# Fitting a minibinder to the toxin ParE1/3/4

A tyrosine stands amid a helical face of toxin ParE1/3/4 from Devosia enhydra, offering both a ring to lean against and a hydroxyl for hydrogen bonding. Greasy side chains lie around it, with positive charges to one side and aspartates to the other. A 93-residue helical minibinder was edited against this face. Nothing was measured: all structures and effects on binding came from a model's predictions of the complex.

The target, possibly one domain of the full protein: MRLRTSLPAKTDIKRLYRASILNFGLAQADRYYDGLDRHLQHIARFPSYGTLRPDLGNLRLSRYGSHHVIYRVDENEIVVLRVLHGHQDVGDAF

The starting binder: DDEDEETEDERRRRRRLRRFRRFLLRRMRRLLRKVVEQVFRDGDEDLQELFDEVVDARVDVFFTYRYAESEEELEAAEEVLEALEARFEELEA

Predicted starting complex, target first:
């Protein structure tokens, strides 16, 4: 299934990537990015992988590292909505 | 057969776009490495702004190609990268 990254999710990823470079160096940040990409490819192959959150609508949550990938499964595509740190309240992000 | 020929042309186009994207990502990583080294040395506000812009541009290319197939987007990203490279050279001097 096709997967698309929303503008808010891109902003989240930019923040994550920048922080990873500054805290752990470029090589470590790139490894995290490669892992995130593989995680998104897995979701694209298995759209029901993430835990459904009916209290937030048709959203699903999937953990990657210390972050949650939040996505929606539409008829023809998956939309990644946010990539949030595990300490953030998912409800407040929506 | 016309559908087969169109499919082969589309496959060839996708391979070209993947190579182009990979090339841009490698150039951006090289620029980013140079910028990070200077930021840790100097901490200059102009270098910190350049760092943020290179990060933004690289993330846009990383995910745009994978989930959007647009040569125009990659060409625009190349123009952004060239401007950032020129700005770094100016700051380095």
């Amino acid at each position: 299934m096709r997967l698309r990254t929303s503008l808010p999710a891109k902003t989240d990823i930019k923040r994550l990537y920048r922080a990873s470079i500054l805290n752990f160096g470029l090589a470590q940040a790139d490894r995290y990015y490669d892992g995130l990409d593989r995680h998104l490819q897995h979701i694209a192959r298995f759209p029901s992988y993430g835990t459904l959150r009916p209290d937030l609508g048709n959203l699903r949550l999937s953990r990657y590292g210390s972050h949650h990938v939040i996505y929606r499964v539409d008829e023809n595509e998956i939309v990644v909505l946010r990539v949030l740190h595990g300490h953030q309240d998912v409800g407040d992000a929506f | 057969d016309d559908e087969d020929e169109e499919t082969e042309d589309e496959r060839r186009r996708r391979r070209r776009l993947r190579r182009f994207r990979r090339f841009l990502l490698r150039r951006m990583r090289r620029l980013l490495r140079k910028v990070v080294e200077q930021v840790f040395r100097d901490g200059d506000e102009d270098l910190q702004e350049l760092f943020d812009e290179v990060v933004d541009a690289r993330v846009d290319v990383f995910f745009t190609y994978r989930y959007a197939e647009s040569e125009e987007e990659l060409e625009a990203a190349e123009e952004v990268l060239e401007a950032l490279e020129a700005r770094f050279e100016e700051l380095e001097a």

The tyrosine is target Y17. A script chose the replacements, all in the binder, and each design was built on and compared with the best so far, called the working design.

## Design 1: F40E/D52S/F63M

F40E/D52S/F63M left predicted affinity about the same. On helix 1, glutamate gave up F40's contact with target L22. On helix 2, serine lost D52's salt bridge to target R18, and methionine kept F63's contact with target I13 but not L40. The binder tolerated these losses, but the starting sequence remained the working design.

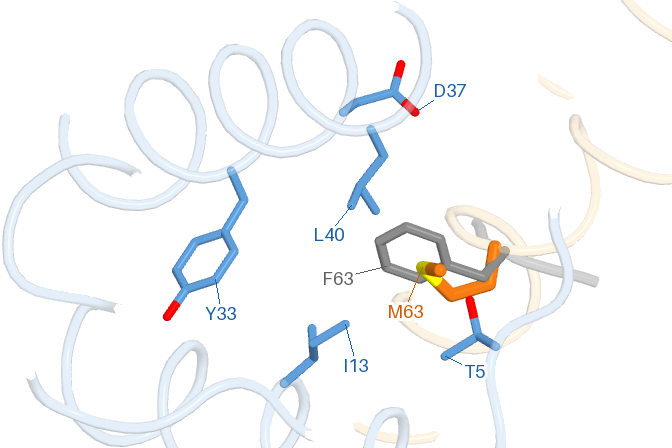
F63M near target I13 and L40, with the old side chain gray, the new one orange and target residues blue. These views use one predicted model apiece and draw its polar contacts as dashes; the text counts only contacts that most of the models share.

## Design 2: L32F/V36P/F63Y

L32F/V36P/F63Y was predicted to destabilize the complex severely. Helix 1's L32 had nestled against target Y17, I21 and L26, whereas phenylalanine only grazed Y17. Y63 traded target I13 for D37. P36 touched target I21 and L26, but proline lacks the backbone NH that a helix needs and may have strained helix 1.

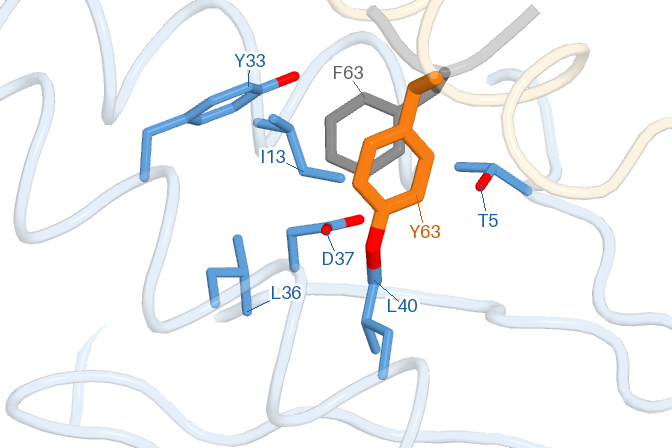
F63Y among target I13, D37 and L40.

## Design 3: R29N/R33L/Y67K

With R29N/R33L/Y67K, the binder was far less likely to bind, by the model. On helix 1, asparagine reduced R29's salt bridge with target D30 to a hydrogen bond, while L33 settled against target L26. On helix 3, lysine lost Y67's hold on target R2, L3 and D37. The added greasy contact apparently could not cover these losses.

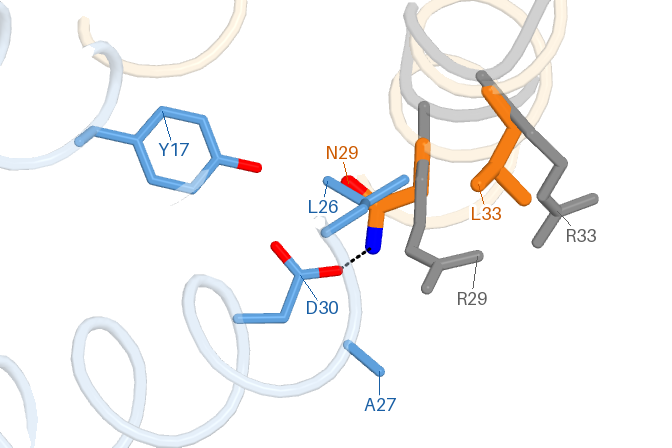
R29N and R33L beside target L26 and D30.

## Design 4: F40E/F63M

F40E/F63M made no appreciable difference to expected affinity and was not kept. E40 again let go of target L22, while the flexible M63 reached target T5, I13 and L40. This was design 1 without D52S, so binder D52's salt bridge seemed to contribute little.

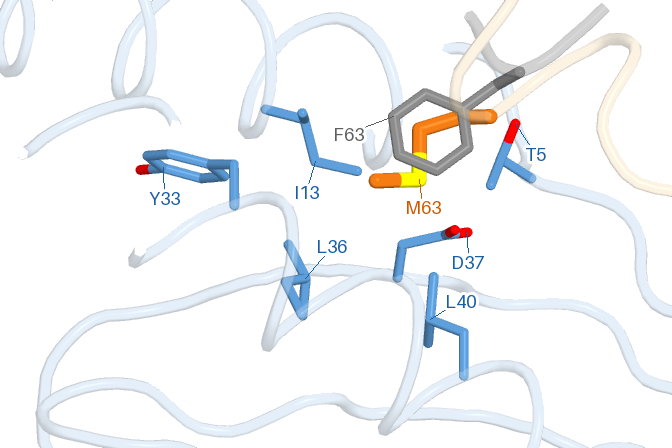
F63M with target T5, I13 and L40.

## Design 5: L32N/F63A

L32N/F63A was expected to reduce affinity sharply. N32 hydrogen-bonded to target Y17 but gave up leucine's nonpolar contacts, and A63 was too short to reach target I13 or L40. Stripping greasy surface from separate parts of the interface probably cost more than the hydrogen bond repaid.

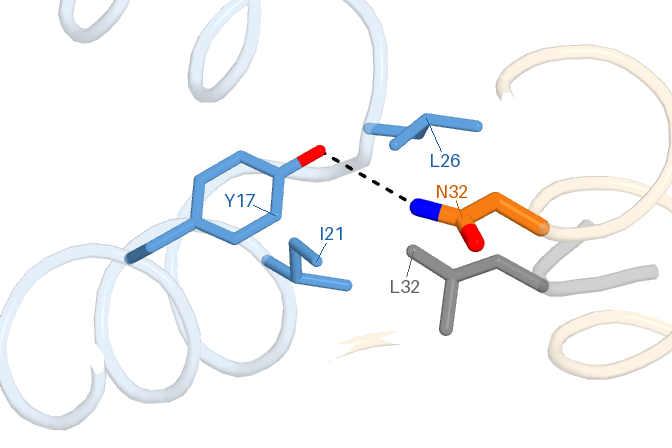
L32N facing target Y17, I21 and L26.

## Design 6: E45A/R58K/F63M

E45A/R58K/F63M was predicted to stabilize the complex and became the working design. On helix 2, K58 kept arginine's hydrogen bond to target Y17 and salt bridge to D30, and also lay against the tyrosine. M63 touched target I13, while position 45 stayed clear of the target before and after. Binder D60 and E69 gained salt bridges to target K10 and R2, respectively. F63M had appeared in neutral designs, so the other replacements may have mattered, but neither was tested alone.

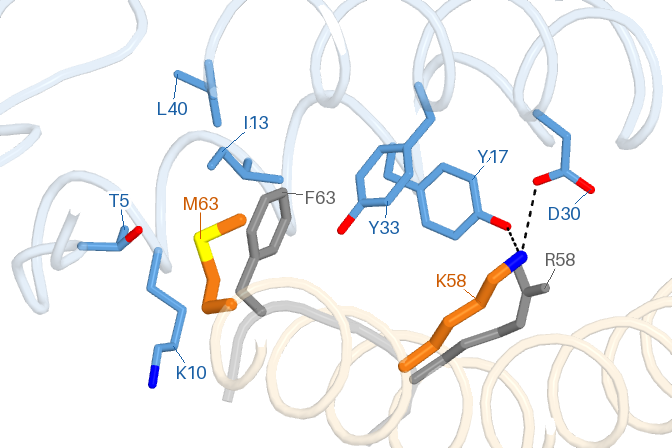
F63M and R58K near target I13, Y17 and D30.

## Design 7: L32Y/F51H/M63Q

L32Y/F51H/M63Q made binding much less likely, by the model, which could not place the binder reliably. Helix 2's F51 had covered target R18, I21 and L22, L32 had met Y17 and L26, and M63 had met I13. Each replacement put a polar group at a greasy contact, a plausible cause of the drop.

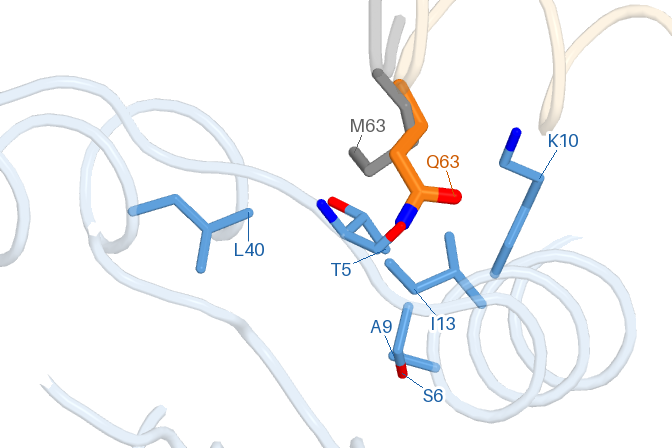
M63Q, laid onto the earlier design's pose, near target K10, I13 and L40.

## Design 8: V36N/F62Y/R66F

Expected affinity fell with V36N/F62Y/R66F. On helix 2, Y62 kept phenylalanine's contacts with target Y33 and D37 and added a hydrogen bond to D34. However, N36 lost valine's light touch on target I21, and helix 3's F66 could not replace arginine's salt bridge to target D37. Those losses seem the likelier causes.

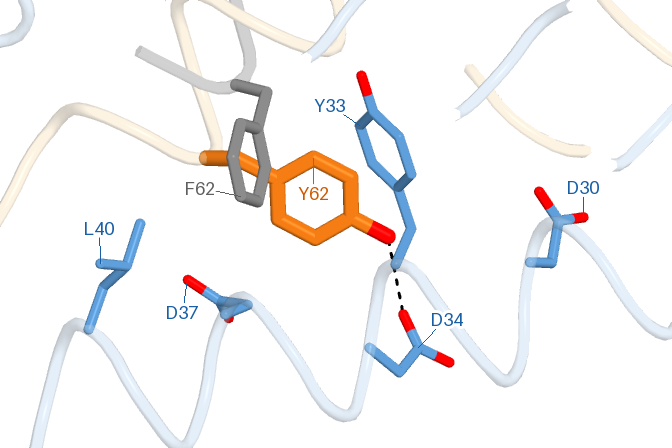
F62Y beside target Y33, D34 and D37.

## Design 9: F40V/K58F/Y67W

F40V/K58F/Y67W was predicted to destabilize the complex. The shorter V40 fell away from target L22. F58 still leaned on target Y17 but could form neither lysine's hydrogen bond nor its salt bridge to D30. W67 found target R4, where Y67 had by then made no lasting contact, yet binder D60 and E69 lost their bridges to target K10 and R2.

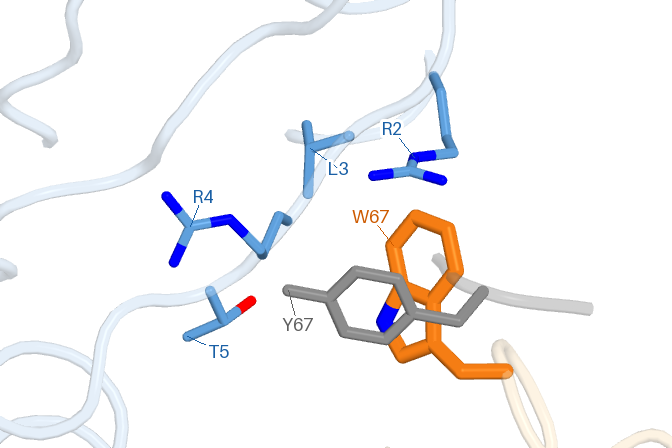
Y67W near target R2, L3 and R4.

## Design 10: F51I/V59Y/R66Y

A steep loss of affinity was expected for F51I/V59Y/R66Y, and no reliable binding arrangement emerged. Helix 2's V59 had fitted among target I13, K14 and Y33, where tyrosine may be too large. The design also removed F51's ring and the charge R66 had paired with target D37, so the cause remained uncertain.

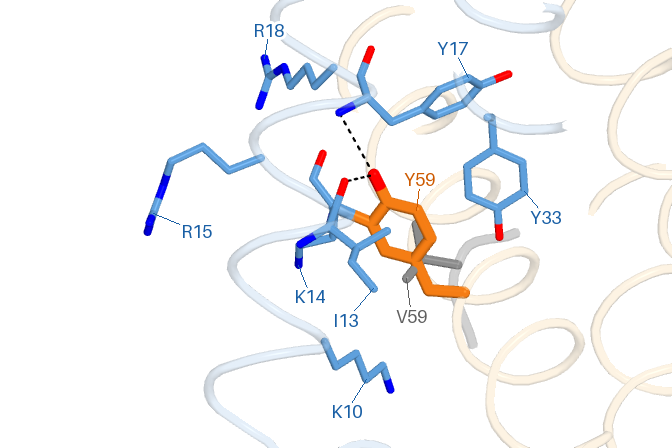
V59Y among target I13, K14, Y17 and Y33.

## Design 11: R29Y/K58I/V59E

By the model, R29Y/K58I/V59E was far less likely to bind, and its position on the target was unresolved. Binder R29 and K58 had both paired with target D30, and neither new side chain could. Glutamate also brought a charge to valine's snug spot beside target I13, where shedding water would probably be costly.

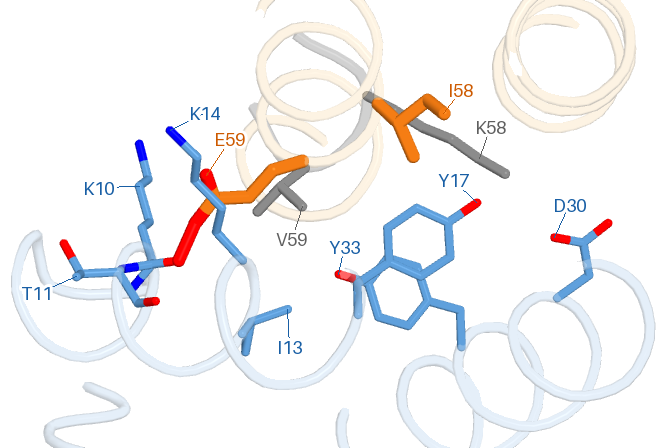
V59E and K58I near target I13, K14, Y17 and D30.

## Design 12: R21I/R66Y

R21I/R66Y was expected to reduce affinity. Position 21, on helix 1, did not engage the target with either side chain. Y66 rested against target D37 and Q41 but lost arginine's salt bridge to D37, suggesting that the charge was worth more here than a ring.

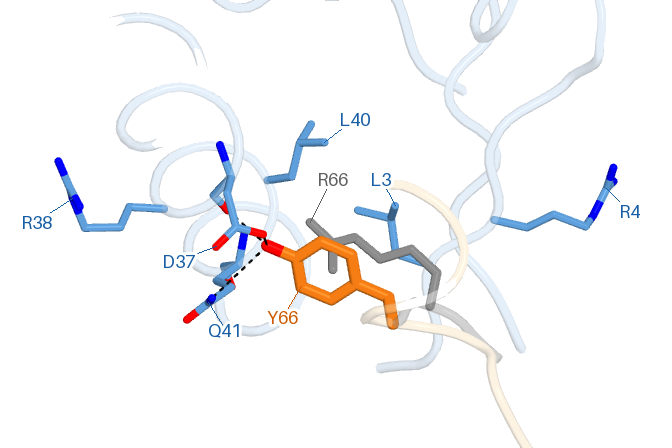
R66Y beside target D37 and Q41.

## Design 13: F51Y/D52Y/R66K

The predicted complex was greatly destabilized by F51Y/D52Y/R66K. K66 preserved the bridge to target D37, but the binder shifted. Both new tyrosines met target L22, abandoning the old contacts with R18 and, for position 51, I21. Binder L32 also left target Y17. Neighboring bulky rings may not have fitted the original arrangement.

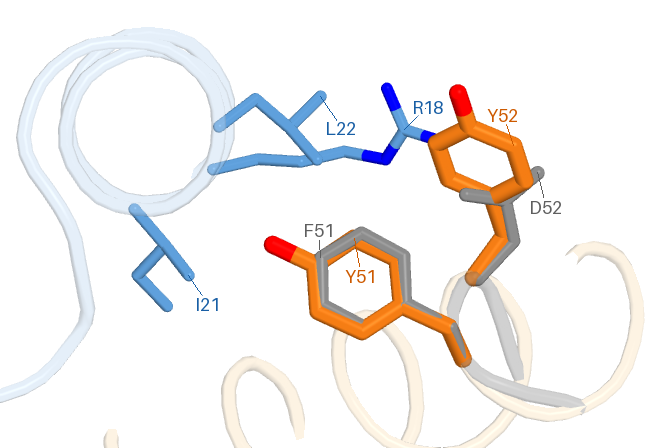
F51Y and D52Y near target R18, I21 and L22, with the old binder laid onto the new pose.

## Design 14: T64D/A68N

T64D/A68N was expected to enhance affinity and became the working design. In the loop after helix 2, T64 had made no lasting contact, whereas aspartate formed a salt bridge to target K10. Binder M63 also gained a backbone hydrogen bond to target T5. Position 68, on helix 3, stayed out of the interface, making the new charge pair the likelier explanation, though it was not isolated.

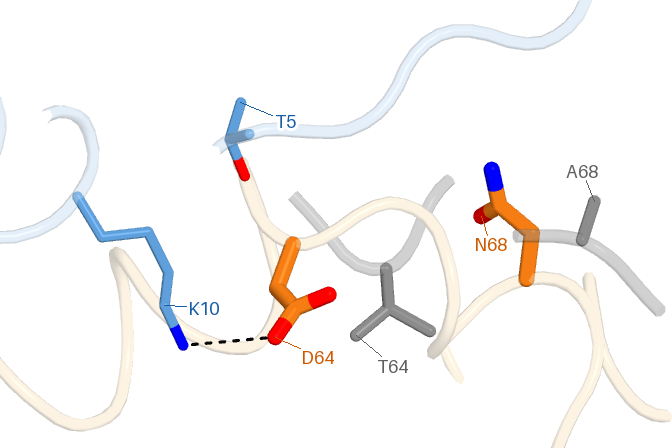
T64D and A68N with target T5 and K10.

## Design 15: F62Y/Y65L

Predicted stability hardly moved with F62Y/Y65L, and the pair was not kept. Y62 again hydrogen-bonded to target D34, this time leaving Y33. On helix 3, leucine lost Y65's contact with target L3 and hydrogen bond to D37, while binder Y67 picked up L3's backbone. Gains and losses may have cancelled.

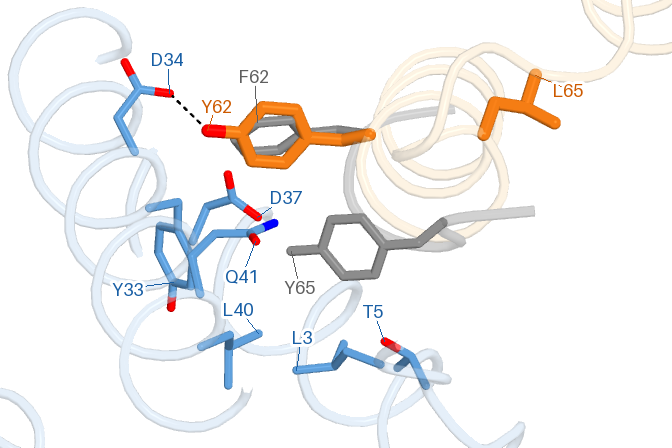
F62Y and Y65L near target L3, Y33, D34 and D37.

## Design 16: F40R/F51Y/Y65Q

F40R/F51Y/Y65Q was expected to reduce affinity greatly. Y51 hydrogen-bonded to the backbone of target R18 but left I21 and L22. R40 lost phenylalanine's faint touch on that greasy pair, and Q65 lost target L3 and D37. As in design 13, tyrosine covered less of the patch than F51, perhaps because its hydroxyl needs a polar partner.

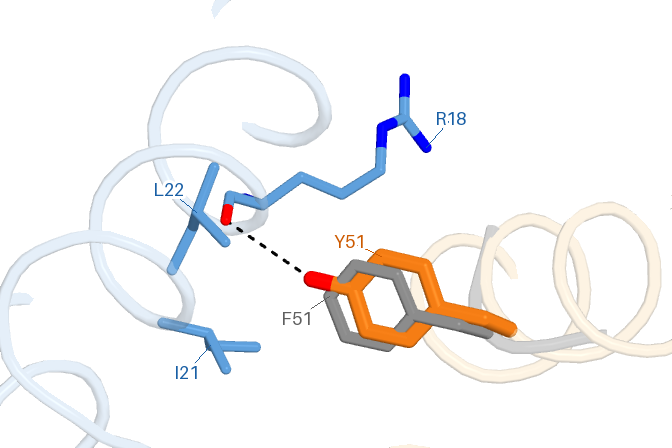
F51Y against target R18, I21 and L22.

## Design 17: R29F/D56Y/D60A

R29F/D56Y/D60A left the binder much less likely to bind, by the model. F29 lay against target L26 and D30 without arginine's salt bridge. On helix 2, Y56 touched target K14 as aspartate had, while A60 lost the bridges to K10 and K14. Uncharged side chains appeared to be poor partners for these charged flanks.

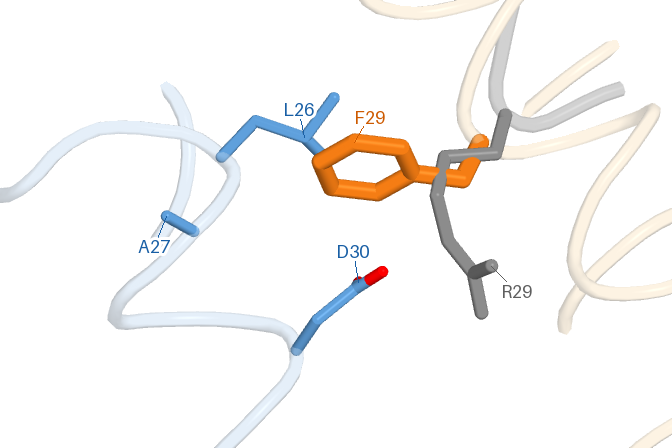
R29F beside target L26 and D30.

## Design 18: D52F/M63K

For D52F/M63K, the prediction was a strongly destabilized complex. F52 stayed against target R18 without the salt bridge, a bond that had seemed dispensable earlier. K63 lost methionine's contacts with target T5, I13, L36 and D37 and only brushed K10. A positive charge probably suited neither the greasy patch nor the neighboring lysine.

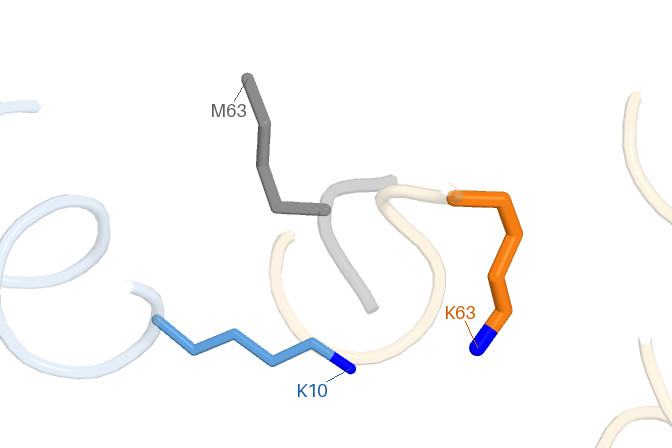
M63K near target K10, with the old binder laid onto the new pose.

## Design 19: E6L/V39L/F62G

E6L/V39L/F62G was more likely to bind, by the model, and was kept. On helix 1, position 6 remained away from the target, and L39 just reached target L22, which valine had not. G62 retained only a trace of the ring's contacts with target Y33 and D37, while binder Y65 gained target L40 and Q41. Removing the ring may have let helix 3 settle closer, but binder K58 also lost its bridge to target D30, and the contacts do not fully explain the gain.

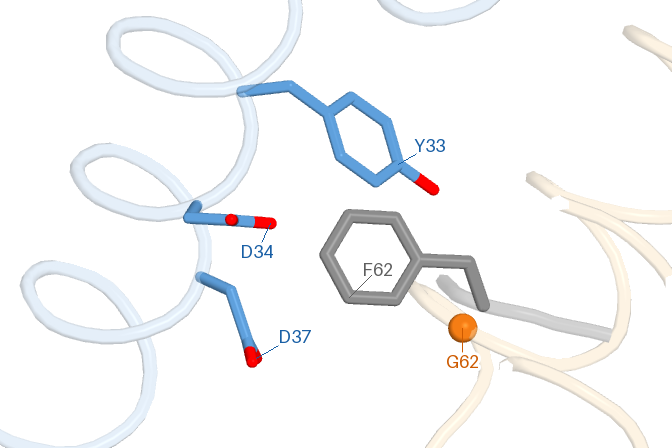
F62G near target Y33, D34 and D37.

## The final design

Design 19 was the best overall, with a confidently modelled interface, and was predicted to be far more likely to bind than the start. It carried E6L/V39L/E45A/R58K/F62G/F63M/T64D/A68N.

Its sequence: DDEDELTEDERRRRRRLRRFRRFLLRRMRRLLRKVVEQLFRDGDADLQELFDEVVDAKVDVGMDYRYNESEEELEAAEEVLEALEARFEELEA

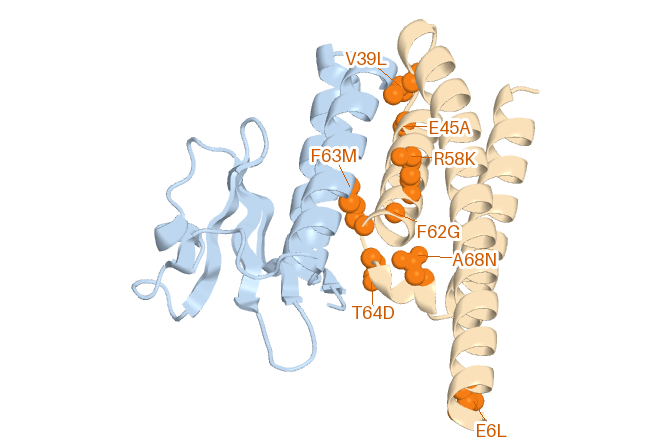
The whole final complex, with the target pale blue, the binder pale orange and side chains that differ from the start as orange spheres.

## What this target wants

The predictions favored a greasy core: binder L32 against target Y17 and L26, F51 over I21 and L22, a compact V59 beside I13, and methionine or phenylalanine at 63. Binder K58 suited target Y17 by offering both a nonpolar stem and a hydrogen bond.

Around that core, they favored matched charges, with binder R29 facing target D30, D60 and D64 facing K10, D60 also reaching K14, and E69 facing R2. Binder Y65 covered target L3, L40 and Q41 in the final model, though a design without it was tolerated, and positions 40 and 62 did not need rings. Designs with rings in place of R66 fared worse, although that arginine ended up near the like-charged target K10.

Since replacements came in groups, individual roles remain inferences. The predictions argued against polar or charged replacements at 32, 51, 59 and 63, bulky rings at 32 and 59, proline within helix 1, and trading the flanking salt bridges for aromatic contacts.